Biochemist: What is the target?

Structural biologist: A bacterial transcriptional regulator of the PadR family.

Biochemist: Here are the sequences, each numbered sequentially rather than by an antibody scheme.

Target: MIRDFFLGFIRIHVLHHAAEHPVYGLSLIEELRRHGYALSPGTLYPILHGLAEAGYLRLEKRVVGGRVRKYYTSTARGRRALAAARTQITELVREVLGPPPQPSSPPLPSRPASRGVRGRRYRRGATRR

Starting nanobody: EVQLVESGGGLVQTGDSLRLSCAASGSVSSDDTMAWFRQAPGKQRELVARVDDEGKTYYADFAKVRFTISRDTAKQTVYLQMSSLRPEDTAVYYCAVLNLLRNYWGQGTQVTVSS

Predicted complex (target, then binder):
Amino acid sequence: MIRDFFLGFIRIHVLHHAAEHPVYGLSLIEELRRHGYALSPGTLYPILHGLAEAGYLRLEKRVVGGRVRKYYTSTARGRRALAAARTQITELVREVLGPPPQPSSPPLPSRPASRGVRGRRYRRGATRR
Amino acid sequence: EVQLVESGGGLVQTGDSLRLSCAASGSVSSDDTMAWFRQAPGKQRELVARVDDEGKTYYADFAKVRFTISRDTAKQTVYLQMSSLRPEDTAVYYCAVLNLLRNYWGQGTQVTVSS
């Protein structure tokens, strides 16, 4: 299977939930399971740590029931990244997963740039500028 | 695809300075964060510093006084200036490009600080 693809979806899910309210590891494992992702703490906690290291999440320690618990909230950078990802996901769904008789979506705003050499004007969810 | 090439590592003595550089080839998005990490033998890899697309920097506590990260966006290059080096700074230093969907890593460059 496409491990990098799977991990990318999990990162987007984590940012989505962290933007709605503070989250912690166990709550995310339970939430992701409801969406069909069976993750262990050994897989999820490195993802949370990495998103915080990249500046998309902020770690916040709270005392809950006499114990310190690590909560994660989204940062402004994380919210911007999530918004850009939502735009690309919407284009992907419309282009690849839309049913044949369904009317086309209205024209989308200009797409976010790709990671190509180049500029963000060629296809694939693709380069920007 | 992004390829990262680090340079500037080596063997130095306590108190020396060293400048690491990392050139990215390929597509680095303007909204990507560039970073340096390090990994000493037997330890987990740890963030040293990062600089985002707006030039805002973040440093680990051990790096705040002695290390400076900077980037040249036109050259797609990130630098780590290390001053007053100590034996505990001995590690493999990794350049990274961080974005939401995946991270890109260089092969690493060894920095060894002798007493």

Where is the site?

Structural biologist: It covers helical stretches around target G8 to L15, G50 to A54 and R77 to A81, plus loop residues G55 and Y56. All structures and binding changes here are computed predictions, not observations. The starting design is our first template, the best so far, against which a candidate is compared.

Biochemist: How does G26K/L98I fare?

Structural biologist: It ranks lower. Binder G26 in CDR1 has no stable contact, while L98 in CDR3 rests on target A54. The candidate has no reliable pose, so the responsible change is unclear.

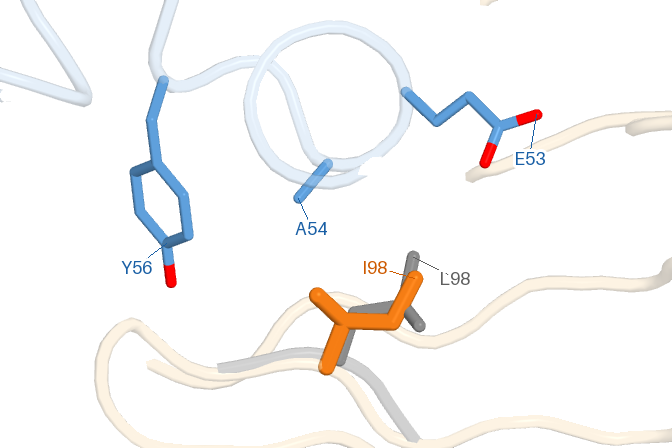
L98I near target E53, A54 and Y56, with the old side chain gray, the new one orange and target residues blue. These views use one predicted model apiece and draw its polar contacts as dashes; the text goes by what most predictions agree on, which may be fewer bonds.

Biochemist: And D32Q in CDR1?

Structural biologist: It ranks about level. Aspartate and glutamine both only graze target R77, so this charge seems dispensable.

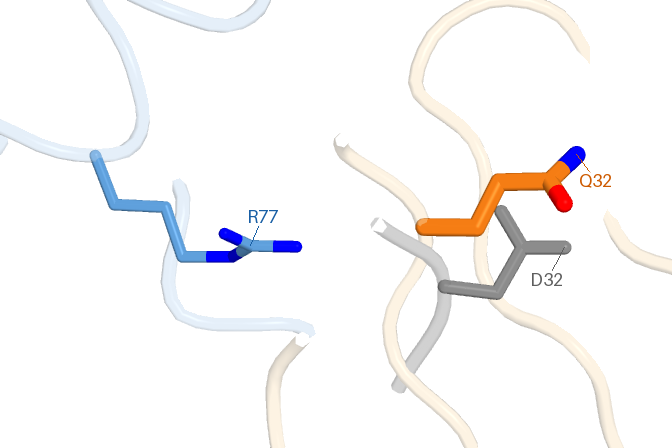
D32Q beside target R77.

Biochemist: What about V28E/R50K?

Structural biologist: That ranks lower. Binder V28 in CDR1 makes no lasting contact, but R50 in CDR2 hydrogen-bonds to the target E53 backbone and lies against A54. Lysine may be a poor substitute for arginine's reach, though the pose is uncertain and neither change is isolated.

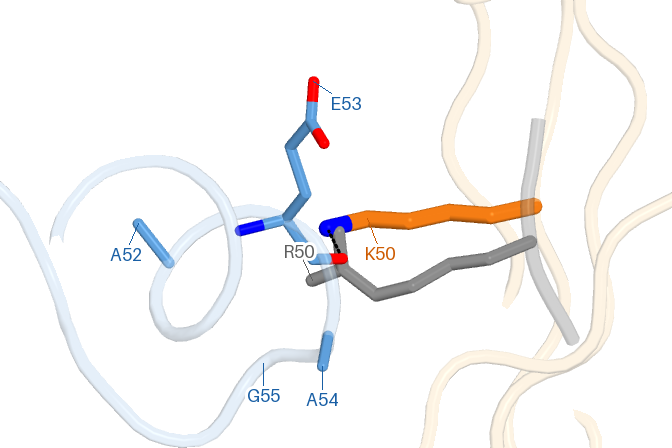
R50K with target A52 to G55.

Biochemist: R50K/D53N/L100H?

Structural biologist: Far lower, with no dependable pose. Besides replacing R50, it neutralizes CDR2's D53, which forms a salt bridge with target R77. It also puts polar histidine in place of CDR3's L100, which nestles against target R11, I12, L15, Y56 and A81. Any of these could hurt.

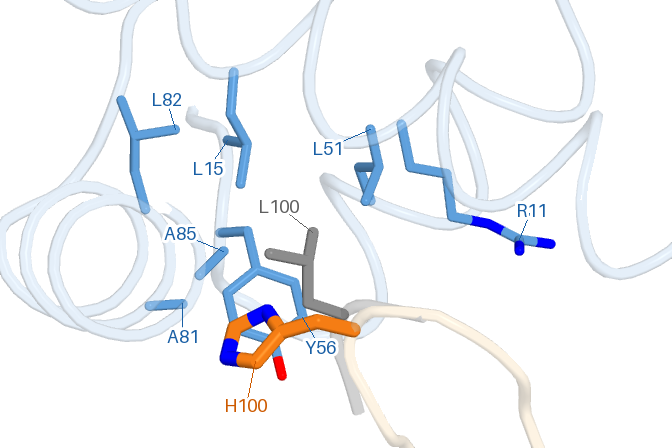
L100H, overlaid on the earlier design's pose, near target R11, L15, Y56 and A81.

Biochemist: What does S29E/D31V/R102K do?

Structural biologist: The ranking holds about steady. In CDR1, position 29 stays unengaged and V31 loses the backbone hydrogen bond to target R77. In CDR3, lysine preserves the salt bridge to target D4. Binder L100 stops packing on R11, but D32 gains bonds to Y56 and R77, and L98 a backbone bond to Y56, perhaps compensating.

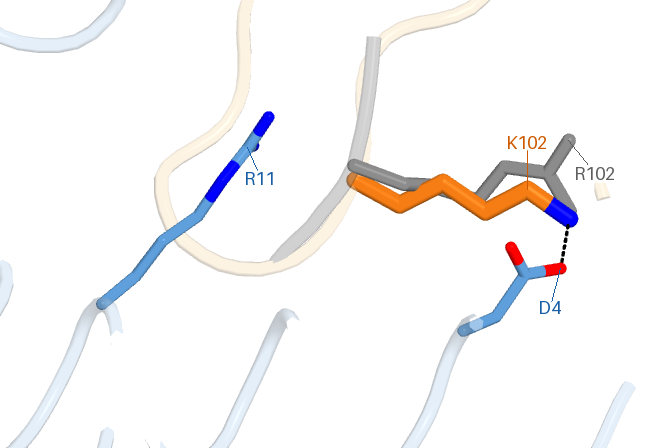
R102K with target D4 and R11.

Biochemist: And G26P/S30T?

Structural biologist: It ranks about the same, so the starting design remains the template. Neither CDR1 position holds a contact before or after.

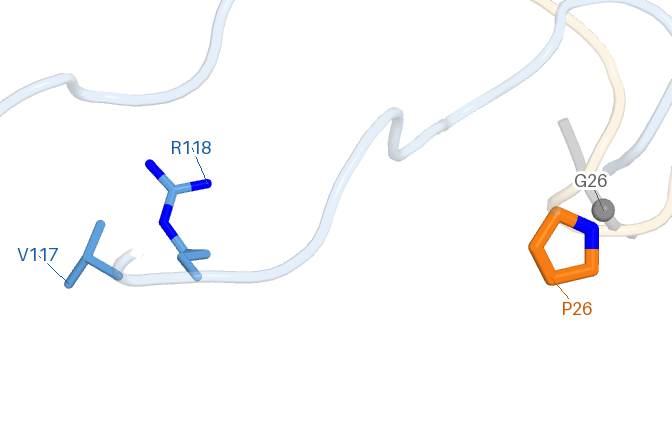
G26P with target V117 and R118.

Biochemist: What about T33S, also in CDR1?

Structural biologist: It ranks higher and becomes the template. Serine sheds a methyl group but keeps the hydrogen bond to target R77, while binder L100 loses its packing on R11. These contacts don't explain the gain.

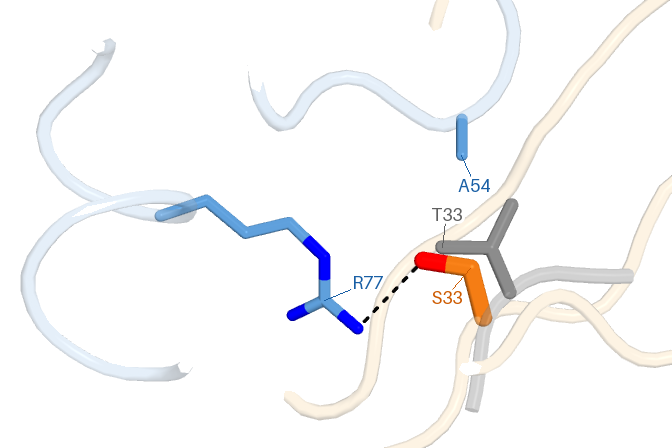
T33S beside target A54 and R77.

Biochemist: How about S33K/E54L/L100G?

Structural biologist: It ranks far lower and has no convincing pose. Lysine brings positive charge where serine bonds to target R77, and leucine removes a CDR2 acid that brushes R80. Glycine deletes the side chain lying on target L15, Y56 and A81. Each is a plausible cost.

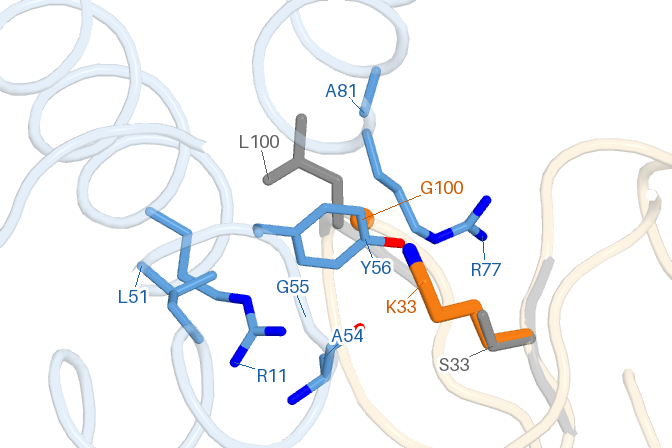
L100G and S33K, overlaid on the earlier design's pose, near target R11, Y56, R77 and A81.

Biochemist: And S33A/L98M?

Structural biologist: This pair ranks far higher and is the new template. Alanine gives up the hydrogen bond and only skims target A54 and R77. Methionine extends leucine's packing from target A54 to E53, and its backbone bonds to R77 instead of Y56.

In the binder's CDR2, R50 gains packing on target G55, D53 a salt bridge to R80, and E54 packing on R80. Meanwhile binder L100 leaves A81, and L101 leaves G8 and I12. A small residue and a flexible one may together let CDR2 settle closer, but neither can be credited alone.

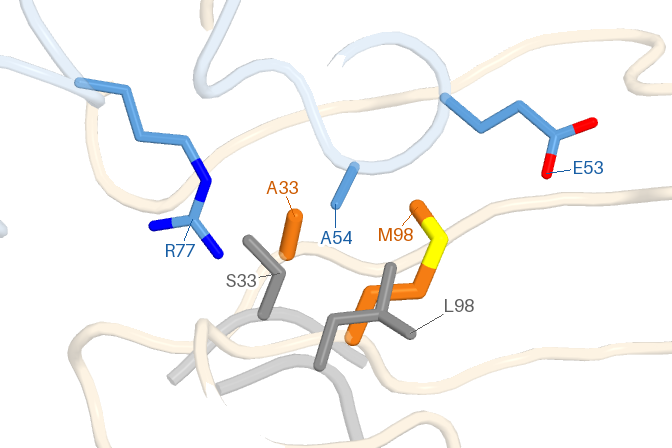
L98M and S33A with target E53, A54 and R77.

Biochemist: What happens with D32M/D53L?

Structural biologist: It ranks far lower. Methionine grazes target R77 just as D32 does. Leucine, however, forfeits D53's salt bridges to R77 and R80, and binder E54 stops packing on R80. Since D32Q was tolerated earlier, losing the acid at 53 is the likelier cause.

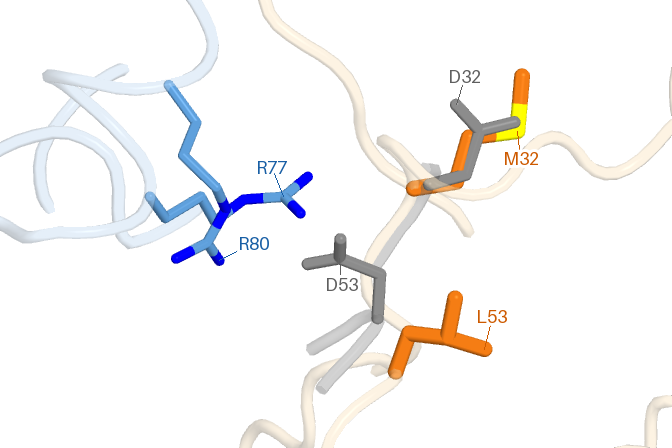
D53L and D32M with target R77 and R80.

Biochemist: R50S/N99S?

Structural biologist: Far lower, without a trustworthy pose. The template's R50 hydrogen-bonds to the backbone of target A52 and E53 and covers A54 and G55, a span serine is probably too short for. N99 in CDR3 only brushes target Y56 and R77.

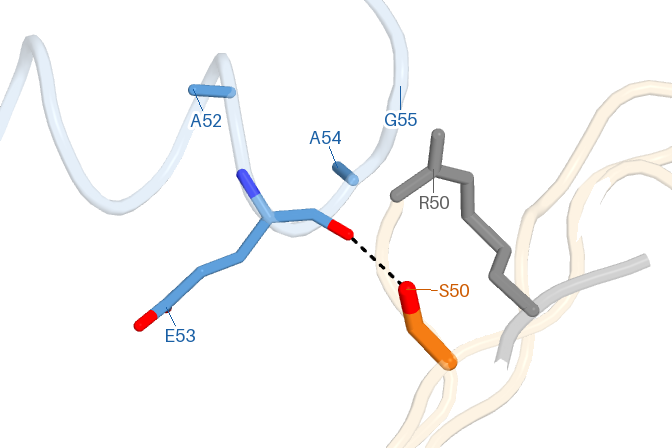
R50S with target A52 to G55.

Biochemist: How does A33Q/R50Q/E54W compare?

Structural biologist: It ranks far lower, and its placement is unresolved. Binder position 33 grows bulkier beside target A54 and R77, position 50 loses its backbone-binding guanidinium, and tryptophan cannot keep E54's salt bridge to target R80. Their effects can't be separated.

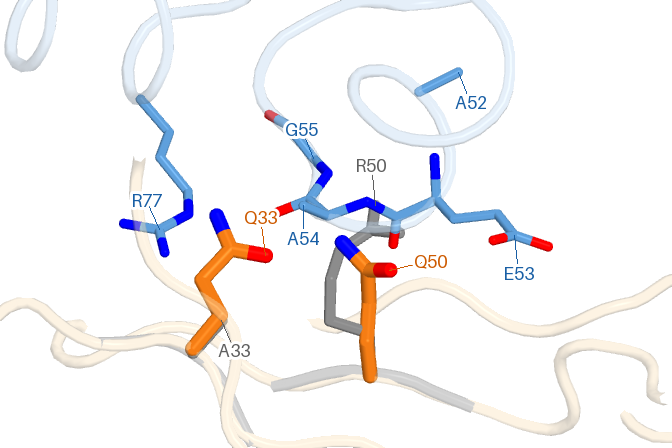
R50Q and A33Q, overlaid on the earlier design's pose, near target A52 to G55 and R77.

Biochemist: And R50S alone?

Structural biologist: It ranks far lower. Arginine's hydrogen bonds and packing give way to a faint touch on target E53. This change is sufficient for a large predicted loss, suggesting that the long side chain and its hydrogen-bond donors anchor the binder.

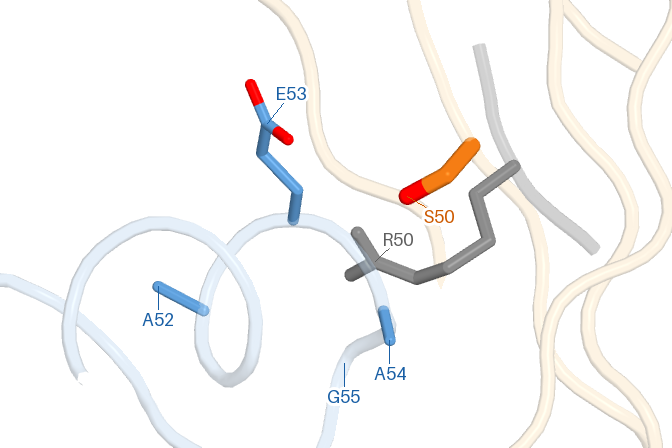
R50S beside target A52, E53, A54 and G55.

Biochemist: What of A33G/D52R/N99P?

Structural biologist: It ranks far lower, with no clear pose. All three binder positions make only light contact in the template. Still, arginine at 52 in CDR2 could repel target R77 and R80, while glycine and proline could alter the loops' shapes.

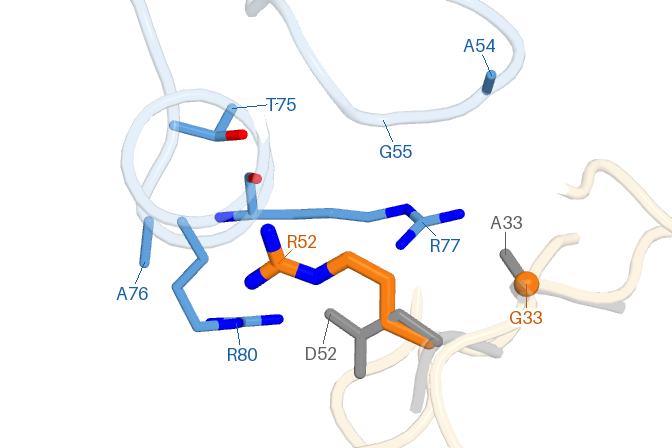
D52R and A33G, overlaid on the earlier design's pose, near target A54, R77 and R80.

Biochemist: R50T/D53N/L100R?

Structural biologist: Far lower, and the pose is uncertain. Threonine shortens the anchor, asparagine removes the charge pairing with target R77 and R80, and arginine replaces a leucine set against target R11, L15 and Y56, where positive charge seems ill-suited.

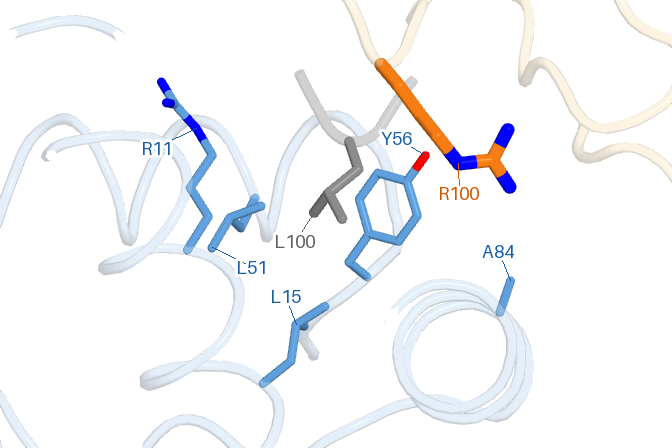
L100R, overlaid on the earlier design's pose, near target R11, L15 and Y56.

Biochemist: Where does R50Y/D52Q land?

Structural biologist: It ranks far lower, lacking a reliable pose. Tyrosine is large but probably cannot reproduce arginine's bonds to the target backbone. Glutamine also removes an acid at the edge of target R77 and R80.

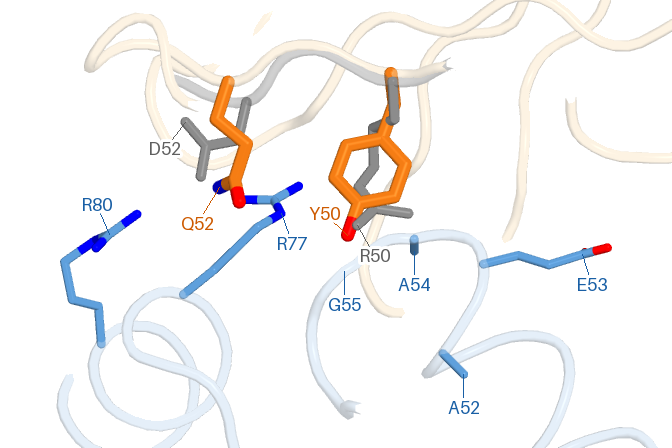
R50Y and D52Q, overlaid on the earlier design's pose, near target A52 to G55, R77 and R80.

Biochemist: And D53E/L101F/N103R?

Structural biologist: It ranks higher and becomes the template. Glutamate keeps the salt bridges to target R77 and R80, and binder D52 gains one to R80. In CDR3, L101 only skims target R11, whereas the larger phenylalanine packs on G8 and I12. Previously unengaged, position 103 now hydrogen-bonds to the target G50 backbone and pairs with target E53, although binder M98 stops packing on that glutamate. The added contacts plausibly help, but no single change is isolated.

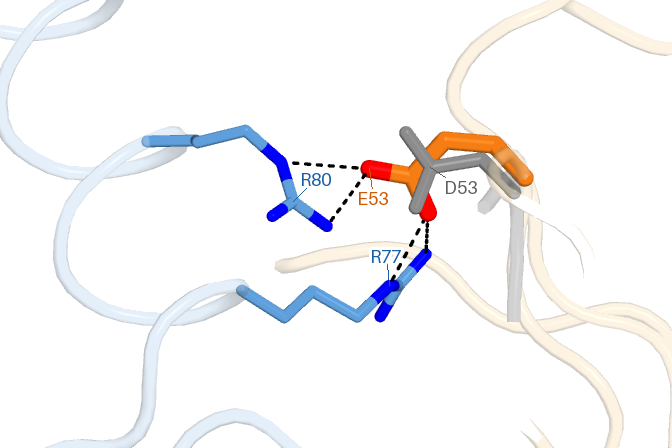
D53E with target R77 and R80.

Biochemist: Which design is best overall?

Structural biologist: That one, carrying T33A/D53E/L98M/L101F/N103R relative to the start. It ranks far higher than the starting design, and its interface is predicted with confidence.

Final nanobody: EVQLVESGGGLVQTGDSLRLSCAASGSVSSDDAMAWFRQAPGKQRELVARVDEEGKTYYADFAKVRFTISRDTAKQTVYLQMSSLRPEDTAVYYCAVMNLFRRYWGQGTQVTVSS

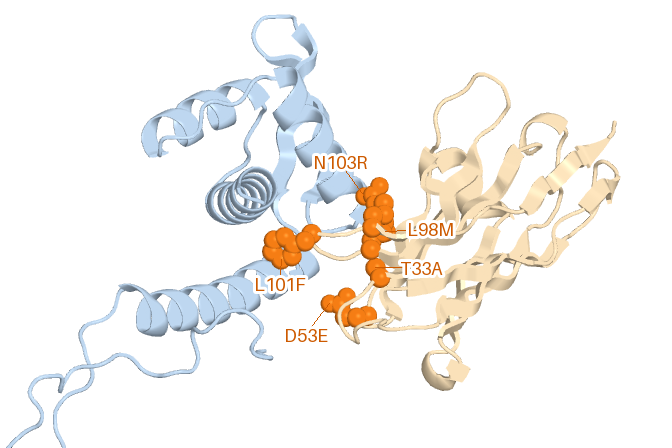
The whole final complex, with the target pale blue, the binder pale orange and side chains that differ from the start as orange spheres.

Biochemist: So what does this target want from a binder?

Structural biologist: The predictions most clearly favor arginine at binder position 50, bonding to the target E53 backbone and covering A54 and G55. They also favor acids at binder 52 to 54 facing target R77 and R80, and a small residue at 33.

Hydrophobic side chains carry the rest: binder M98 on target A54, L100 on L15 and Y56, and F101 on G8 and I12. Framework F37 and positively charged R103 meet target E53. Support for most individual choices comes from combined changes, so it is less certain.

Avoid replacing R50, and be wary of stripping CDR2's acids, placing bulk or positive charge near target R77, or making binder position 100 polar or tiny.